A lone tryptophan stands out among the acidic side chains and small hydrophobic patches of this binding site, on a ParB/Sulfiredoxin domain-containing protein from Actinomycetota.

The target sequence is: MDDQGRFGLETALAAAERDELAVWVGDFLASAGSDNEVLGAALAQRPHWWVGPLELELSDLERLAGPEDDALCAVDDEEWEDDIDSMEDSLGDGWAPPPLLVQYDGGRLLLQDGNHRYEAMVRAGERRGWGIVYFDVEADRDRFVADHGVSGHVPTNG

The starting design, a helical minibinder of 63 residues, is: PISIDEAKKIAKEYLEKIGEKKSKIIESFFAYVQTYLREVNTLEELEELIKEAYEETKEQLEK

All structures and outcomes here come from computation, and none from experiment. Mutations are always in the binder, and each mutant is compared with the working design, the best one so far.

Problem. What does I26->N, in helix 2, do to the design?

Solution. It ranks worse. I26 packs against target A65 and C73, whereas asparagine only grazes target L72. The pose shifts, and binder K21 loses its backbone hydrogen bond to target D76. A polar amide probably suits this nonpolar patch poorly, so I26 stays.

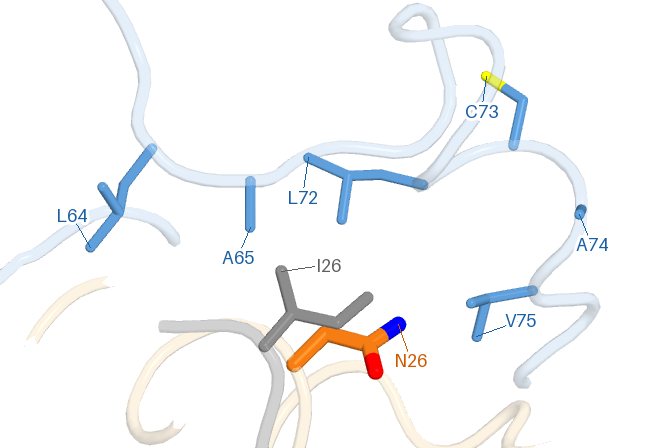
I26->N beside target A65, L72 and C73, with the old side chain gray, the new one orange and target residues blue. Throughout, dashed lines are the polar contacts of just the one model drawn; only those that persist from model to model count as bonds in the text.

Problem. How does K12->I, in helix 1, fare?

Solution. It is predicted to be tolerated, ranking about the same. Isoleucine still packs on target L72 but gives up lysine's hydrogen bond to that residue's backbone and its contact with target C73. In the shifted pose, binder K8 gains a salt bridge to target D69, so gains may offset losses. The working design keeps K12.

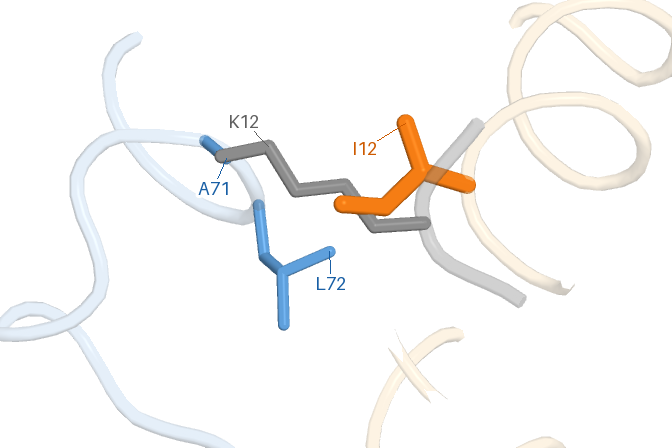
K12->I near target A71 and L72, with the old binder laid onto the new pose.

Problem. What follows from Q34->L, in helix 2?

Solution. The mutant ranks better and becomes the working design. Glutamine's hydrogen bond to target Q112 gives way to one from the leucine backbone to target Q103. Binder T35 gains a hydrogen bond to target Y134, and binder R38 one to the backbone of target D136. Since a backbone bond needs no particular side chain, leucine may help by letting this stretch of helix settle more closely.

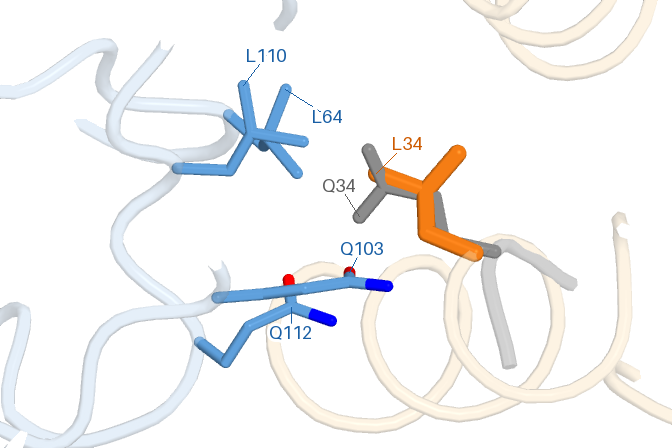
Q34->L among target L64, Q103, L110 and Q112.

Problem. What happens when K22->M, E27->I and K63->N are made together?

Solution. They are predicted to be severely damaging. No reliable pose emerges, so new contacts cannot be read. In the working design, K22 rests on target D77, E27 hydrogen-bonds to the backbone of target G114 and N115, and K63 forms a salt bridge with target E37. Losing those charged side chains may matter, but the blame cannot be divided.

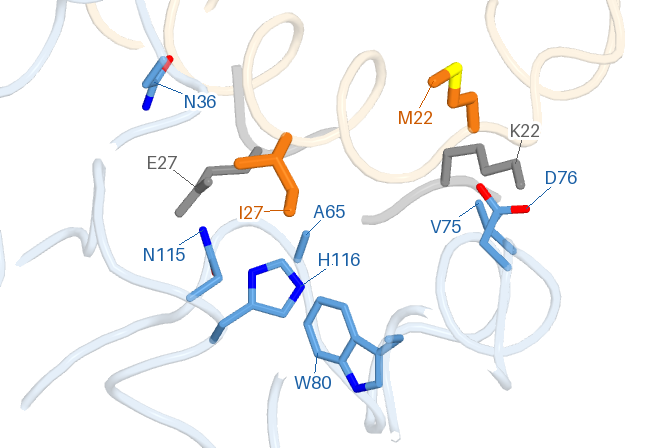
E27->I and K22->M, with target D76, W80, N115 and H116.

Problem. How does the combination of D5->P, F30->Y and Y32->T rank?

Solution. It ranks worse and is set aside. Proline cannot replace the salt bridge from D5 to target R108. Tyrosine at 30 keeps target L64 and L72 but loses C73, while threonine at 32 still meets target V38. Either the lost charge pair or a hydroxyl in a hydrophobic patch could contribute, though no mutation is isolated.

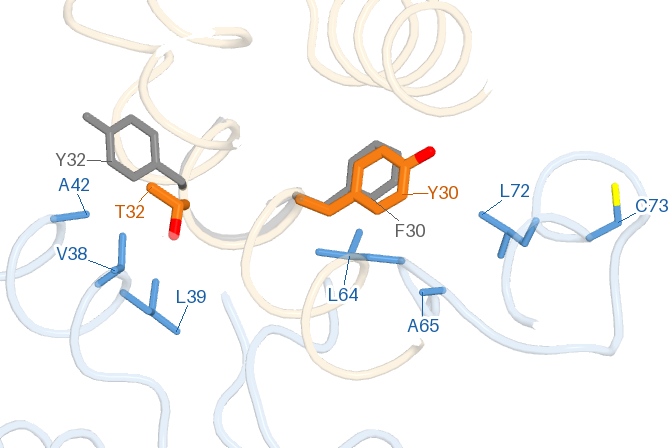
F30->Y and Y32->T, with target V38, L64, L72 and C73.

Problem. What is the effect of S28->L, in helix 2?

Solution. The prediction is that it is damaging. Serine hydrogen-bonds to target N36, and leucine merely packs there. Binder T35 also loses its bond to target Y134. A small polar side chain seems to fit better, and S28 remains.

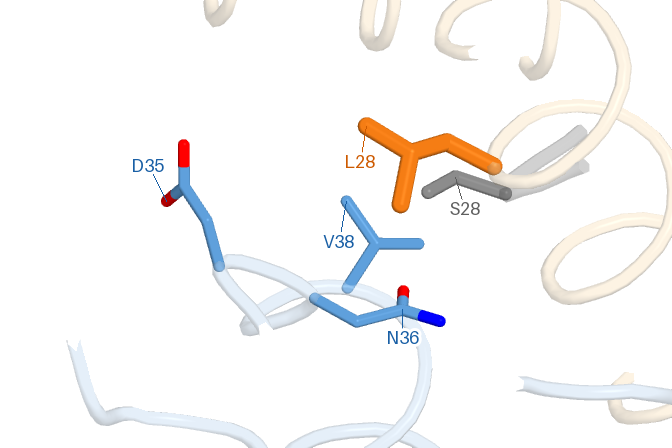
S28->L next to target D35, N36 and V38.

Problem. Suppose S28->L comes with E27->Y and R38->Q. What then?

Solution. This mutant ranks far worse. Tyrosine at 27 packs on target A65, W80, N115 and H116 and bonds to the A65 backbone, but abandons glutamate's bonds to the backbone of target G114 and N115. Leucine again rests on target N36. Glutamine at 38 turns a like-charge encounter with target R46 into a hydrogen bond, yet loses the bond to target D136. S28->L alone costs less, suggesting that one or both of the other mutations add harm.

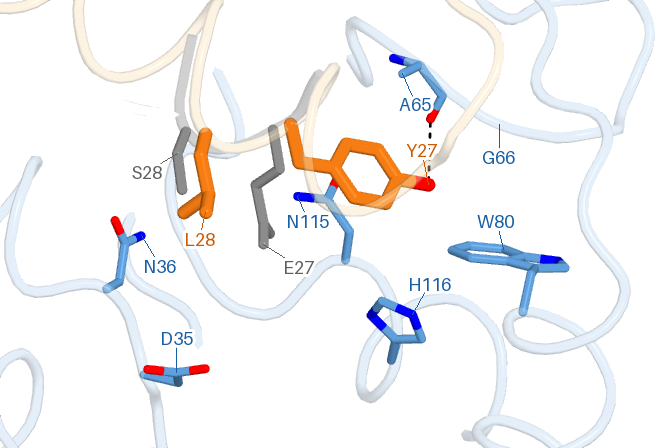
E27->Y and S28->L, with target N36, A65, W80 and N115.

Problem. Where do K8->Y, Y32->K and T35->E leave the design?

Solution. Together they are predicted to be very damaging. Position 8 loses its salt bridge to target E62, while lysine at 32 still touches target V38. Glutamate at 35 trades the bond to target Y134 for a salt bridge with target R46 and a bond to H48, but sits near the like charge of target D136. The pose shifts and binder K12 leaves target L72 and C73. No single cause can be picked out.

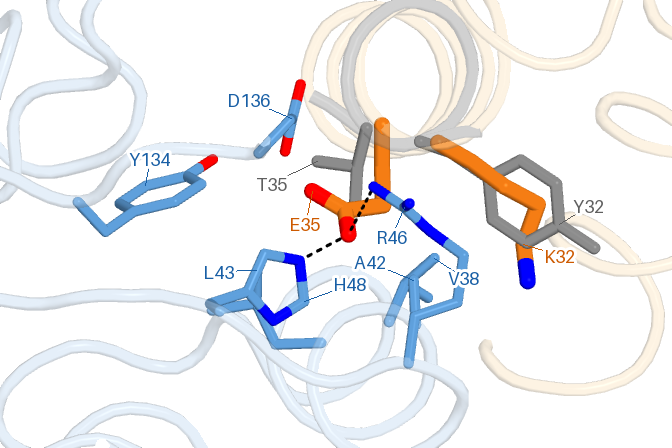
T35->E and Y32->K, with target V38, R46, H48, Y134 and D136.

Problem. What does E27->W do by itself?

Solution. It ranks far worse. Tryptophan packs on target A65, W80 and N115 and removes a like-charge clash with target D113, but the hydrogen bonds to the backbone of target G114 and N115 disappear. Backbone NH groups are good partners for a carboxylate, and these bonds probably outweigh the repulsion. That reading also fits the mutants carrying isoleucine or tyrosine here.

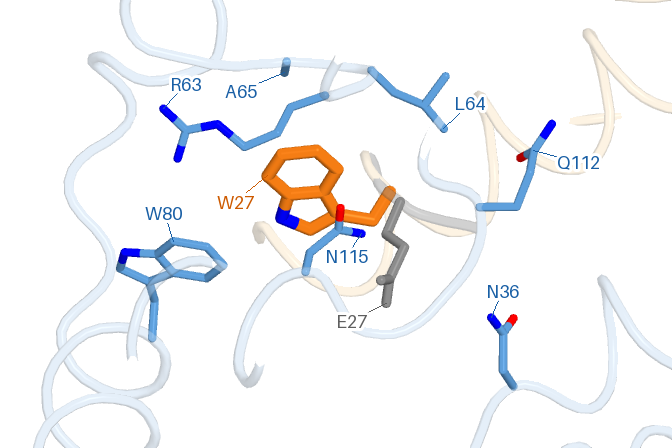
E27->W among target A65, W80, Q112 and N115.

Problem. How does Y36->N, in helix 2, compare with the working design?

Solution. It is predicted to be advantageous and is carried forward. Tyrosine lies against target A42 and Q45, whereas asparagine hydrogen-bonds to target R46. Nearby, binder L34 now packs on target L64, and binder T35 bonds through its backbone to target R46. A compact hydrogen-bond acceptor appears to suit the arginine's neighborhood better than a bulky ring.

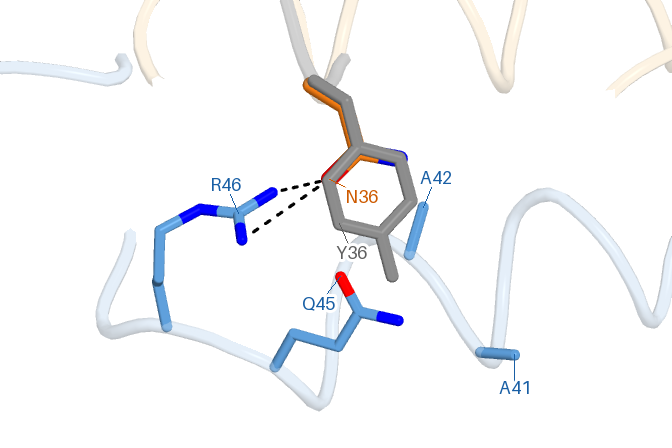
Y36->N beside target A42, Q45 and R46.

Problem. What comes of K21->A, in the loop before helix 2?

Solution. The mutant ranks far worse, so K21 stays. Alanine keeps both the backbone hydrogen bond and the packing with target D76, and binder K24 merely swaps a bond to the backbone of target S34 for a salt bridge with target D35. These contacts do not explain so large a drop. Lysine's charge may matter near this acidic loop, but that is conjecture.

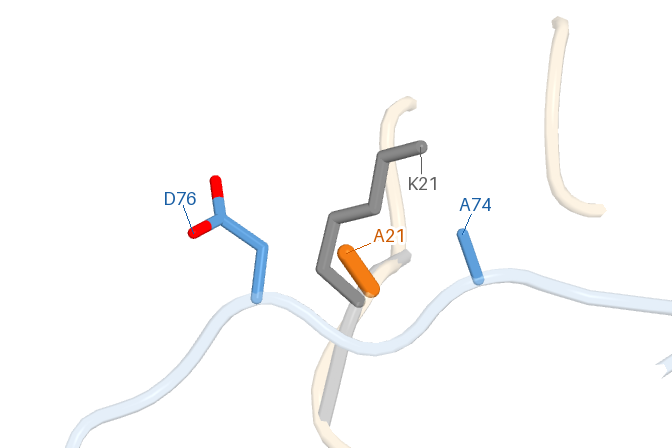
K21->A near target A74 and D76.

Problem. What about I26->V, which removes a single carbon?

Solution. It ranks worse. Valine keeps target A65 but touches V75 in place of C73, and neighboring binder E27 loses its bond to the backbone of target N115. Taken with the asparagine result, this suggests that position 26 needs isoleucine's reach as well as its nonpolar character.

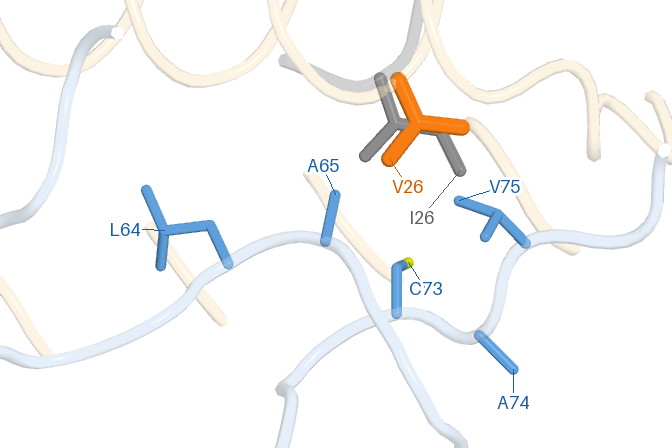
I26->V among target A65, C73 and V75.

Problem. How do I10->L in helix 1 and E56->L and T57->S in helix 3 fare together?

Solution. The trio ranks better, and all three enter the working design. Position 10 has no lasting target contact before or after, and position 57 only brushes target V38 either way. Leucine at 56 packs on that valine, which glutamate scarcely reaches. Binder K24 also gains salt bridges to target D35 and D83. Covering the valine is a plausible benefit, but no mutation can take sole credit.

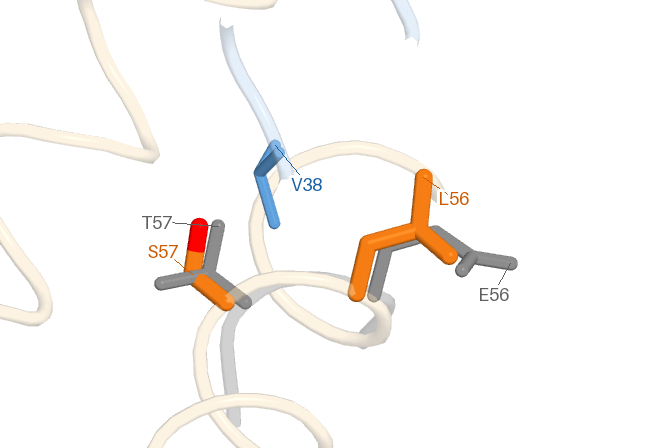
E56->L and T57->S beside target V38.

Problem. What results from combining K22->F, E27->Y and Y32->H?

Solution. The combination is predicted to be severely damaging, and no pose is dependable enough to interpret. In the working design, K22 only skims target D77 and E79, E27 bonds to target G114 and N115, and Y32 packs on target V38 and A42 while bonding to Q45. Earlier results make the loss of E27 a suspect, without clearing the other mutations.

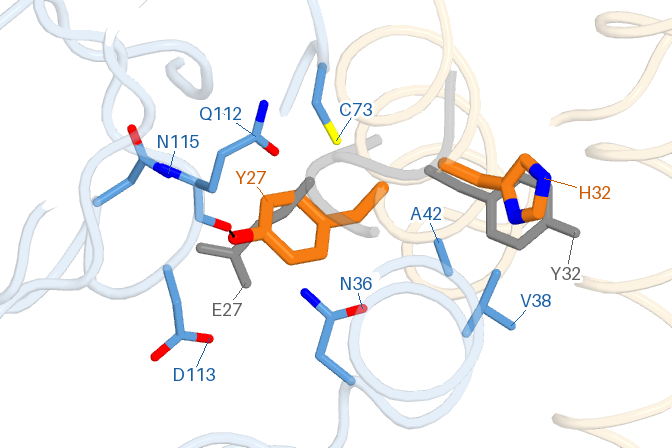
E27->Y and Y32->H, with target V38, A42, D113 and N115.

Problem. How does a mutant with K24->Y, I26->P and N36->Y rank?

Solution. It ranks far worse. Position 24 loses its salt bridges to target D35 and D83, and proline at 26 holds no stable contact. Tyrosine at 36 returns to target A42 and gives up the bond to R46. Binder K8 also loses its salt bridge to target E62. Proline may distort helix 2, although any of these mutations could contribute.

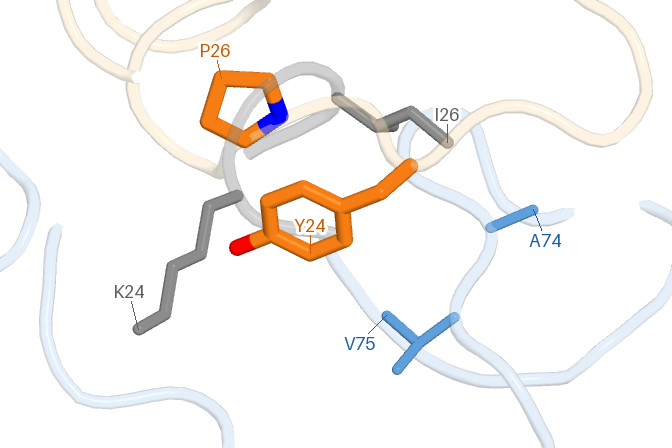
K24->Y and I26->P near target A74 and V75, with the old binder laid onto the new pose.

Problem. What does L34->V do?

Solution. It is predicted to be highly damaging. Leucine packs on target L64 and bonds through its backbone to target Q103, whereas valine hardly reaches these or target L110 and Q112. Binder I26 also loses target C73. Valine is shorter and less comfortable in a helix. With glutamine also ranking below leucine, the position seems to need both length and hydrophobicity.

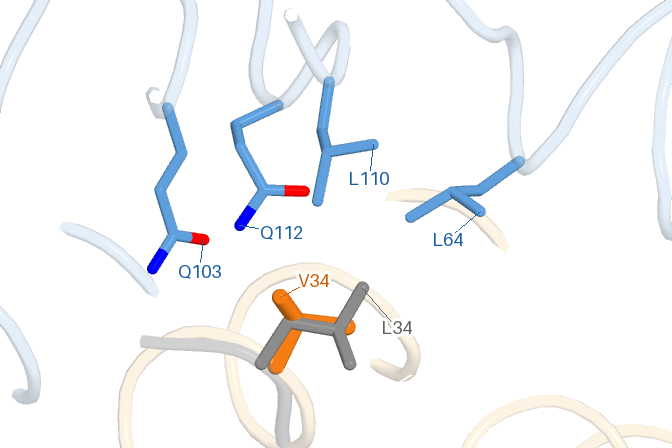
L34->V among target L64, Q103, L110 and Q112.

The best design overall carries I10->L, Q34->L, Y36->N, E56->L and T57->S. It ranks far better than the start, and its interface is predicted with confidence.

Its sequence is: PISIDEAKKLAKEYLEKIGEKKSKIIESFFAYVLTNLREVNTLEELEELIKEAYELSKEQLEK

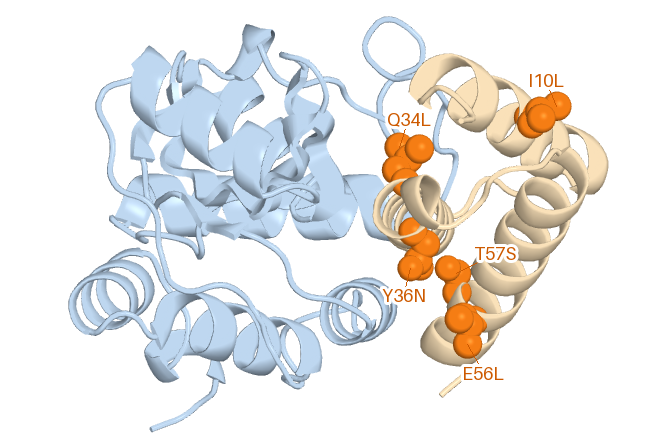
The final complex, with the target pale blue, the binder pale orange and side chains that differ from the start as orange spheres.

The predictions favor a binder whose second helix carries most of the interface. Hydrophobic side chains of the right length cover the patch formed by target L64, A65, L72 and C73: isoleucine at 26, leucine at 34 and, with less direct evidence, phenylalanine at 30. Polar groups lie alongside, with glutamate at 27 for the backbone of target G114 and N115, a small serine at 28, and asparagine at 36 for target R46. Lysine is favored at 21, for reasons that remain unclear.

Other features of the best model are not tested singly. Binder K8 pairs with target E62, binder K24 with target D35 and D83, and binder D5 with target R108. Binder S23 rests on target W80, binder T35 bonds to target Y134, and binder Y32 and L56 cover target V38.

The predictions disfavor shortening 26 or 34, making either polar, putting leucine at 28 or alanine at 21, and trading the hydrogen bonds at 27 or 36 for aromatic packing.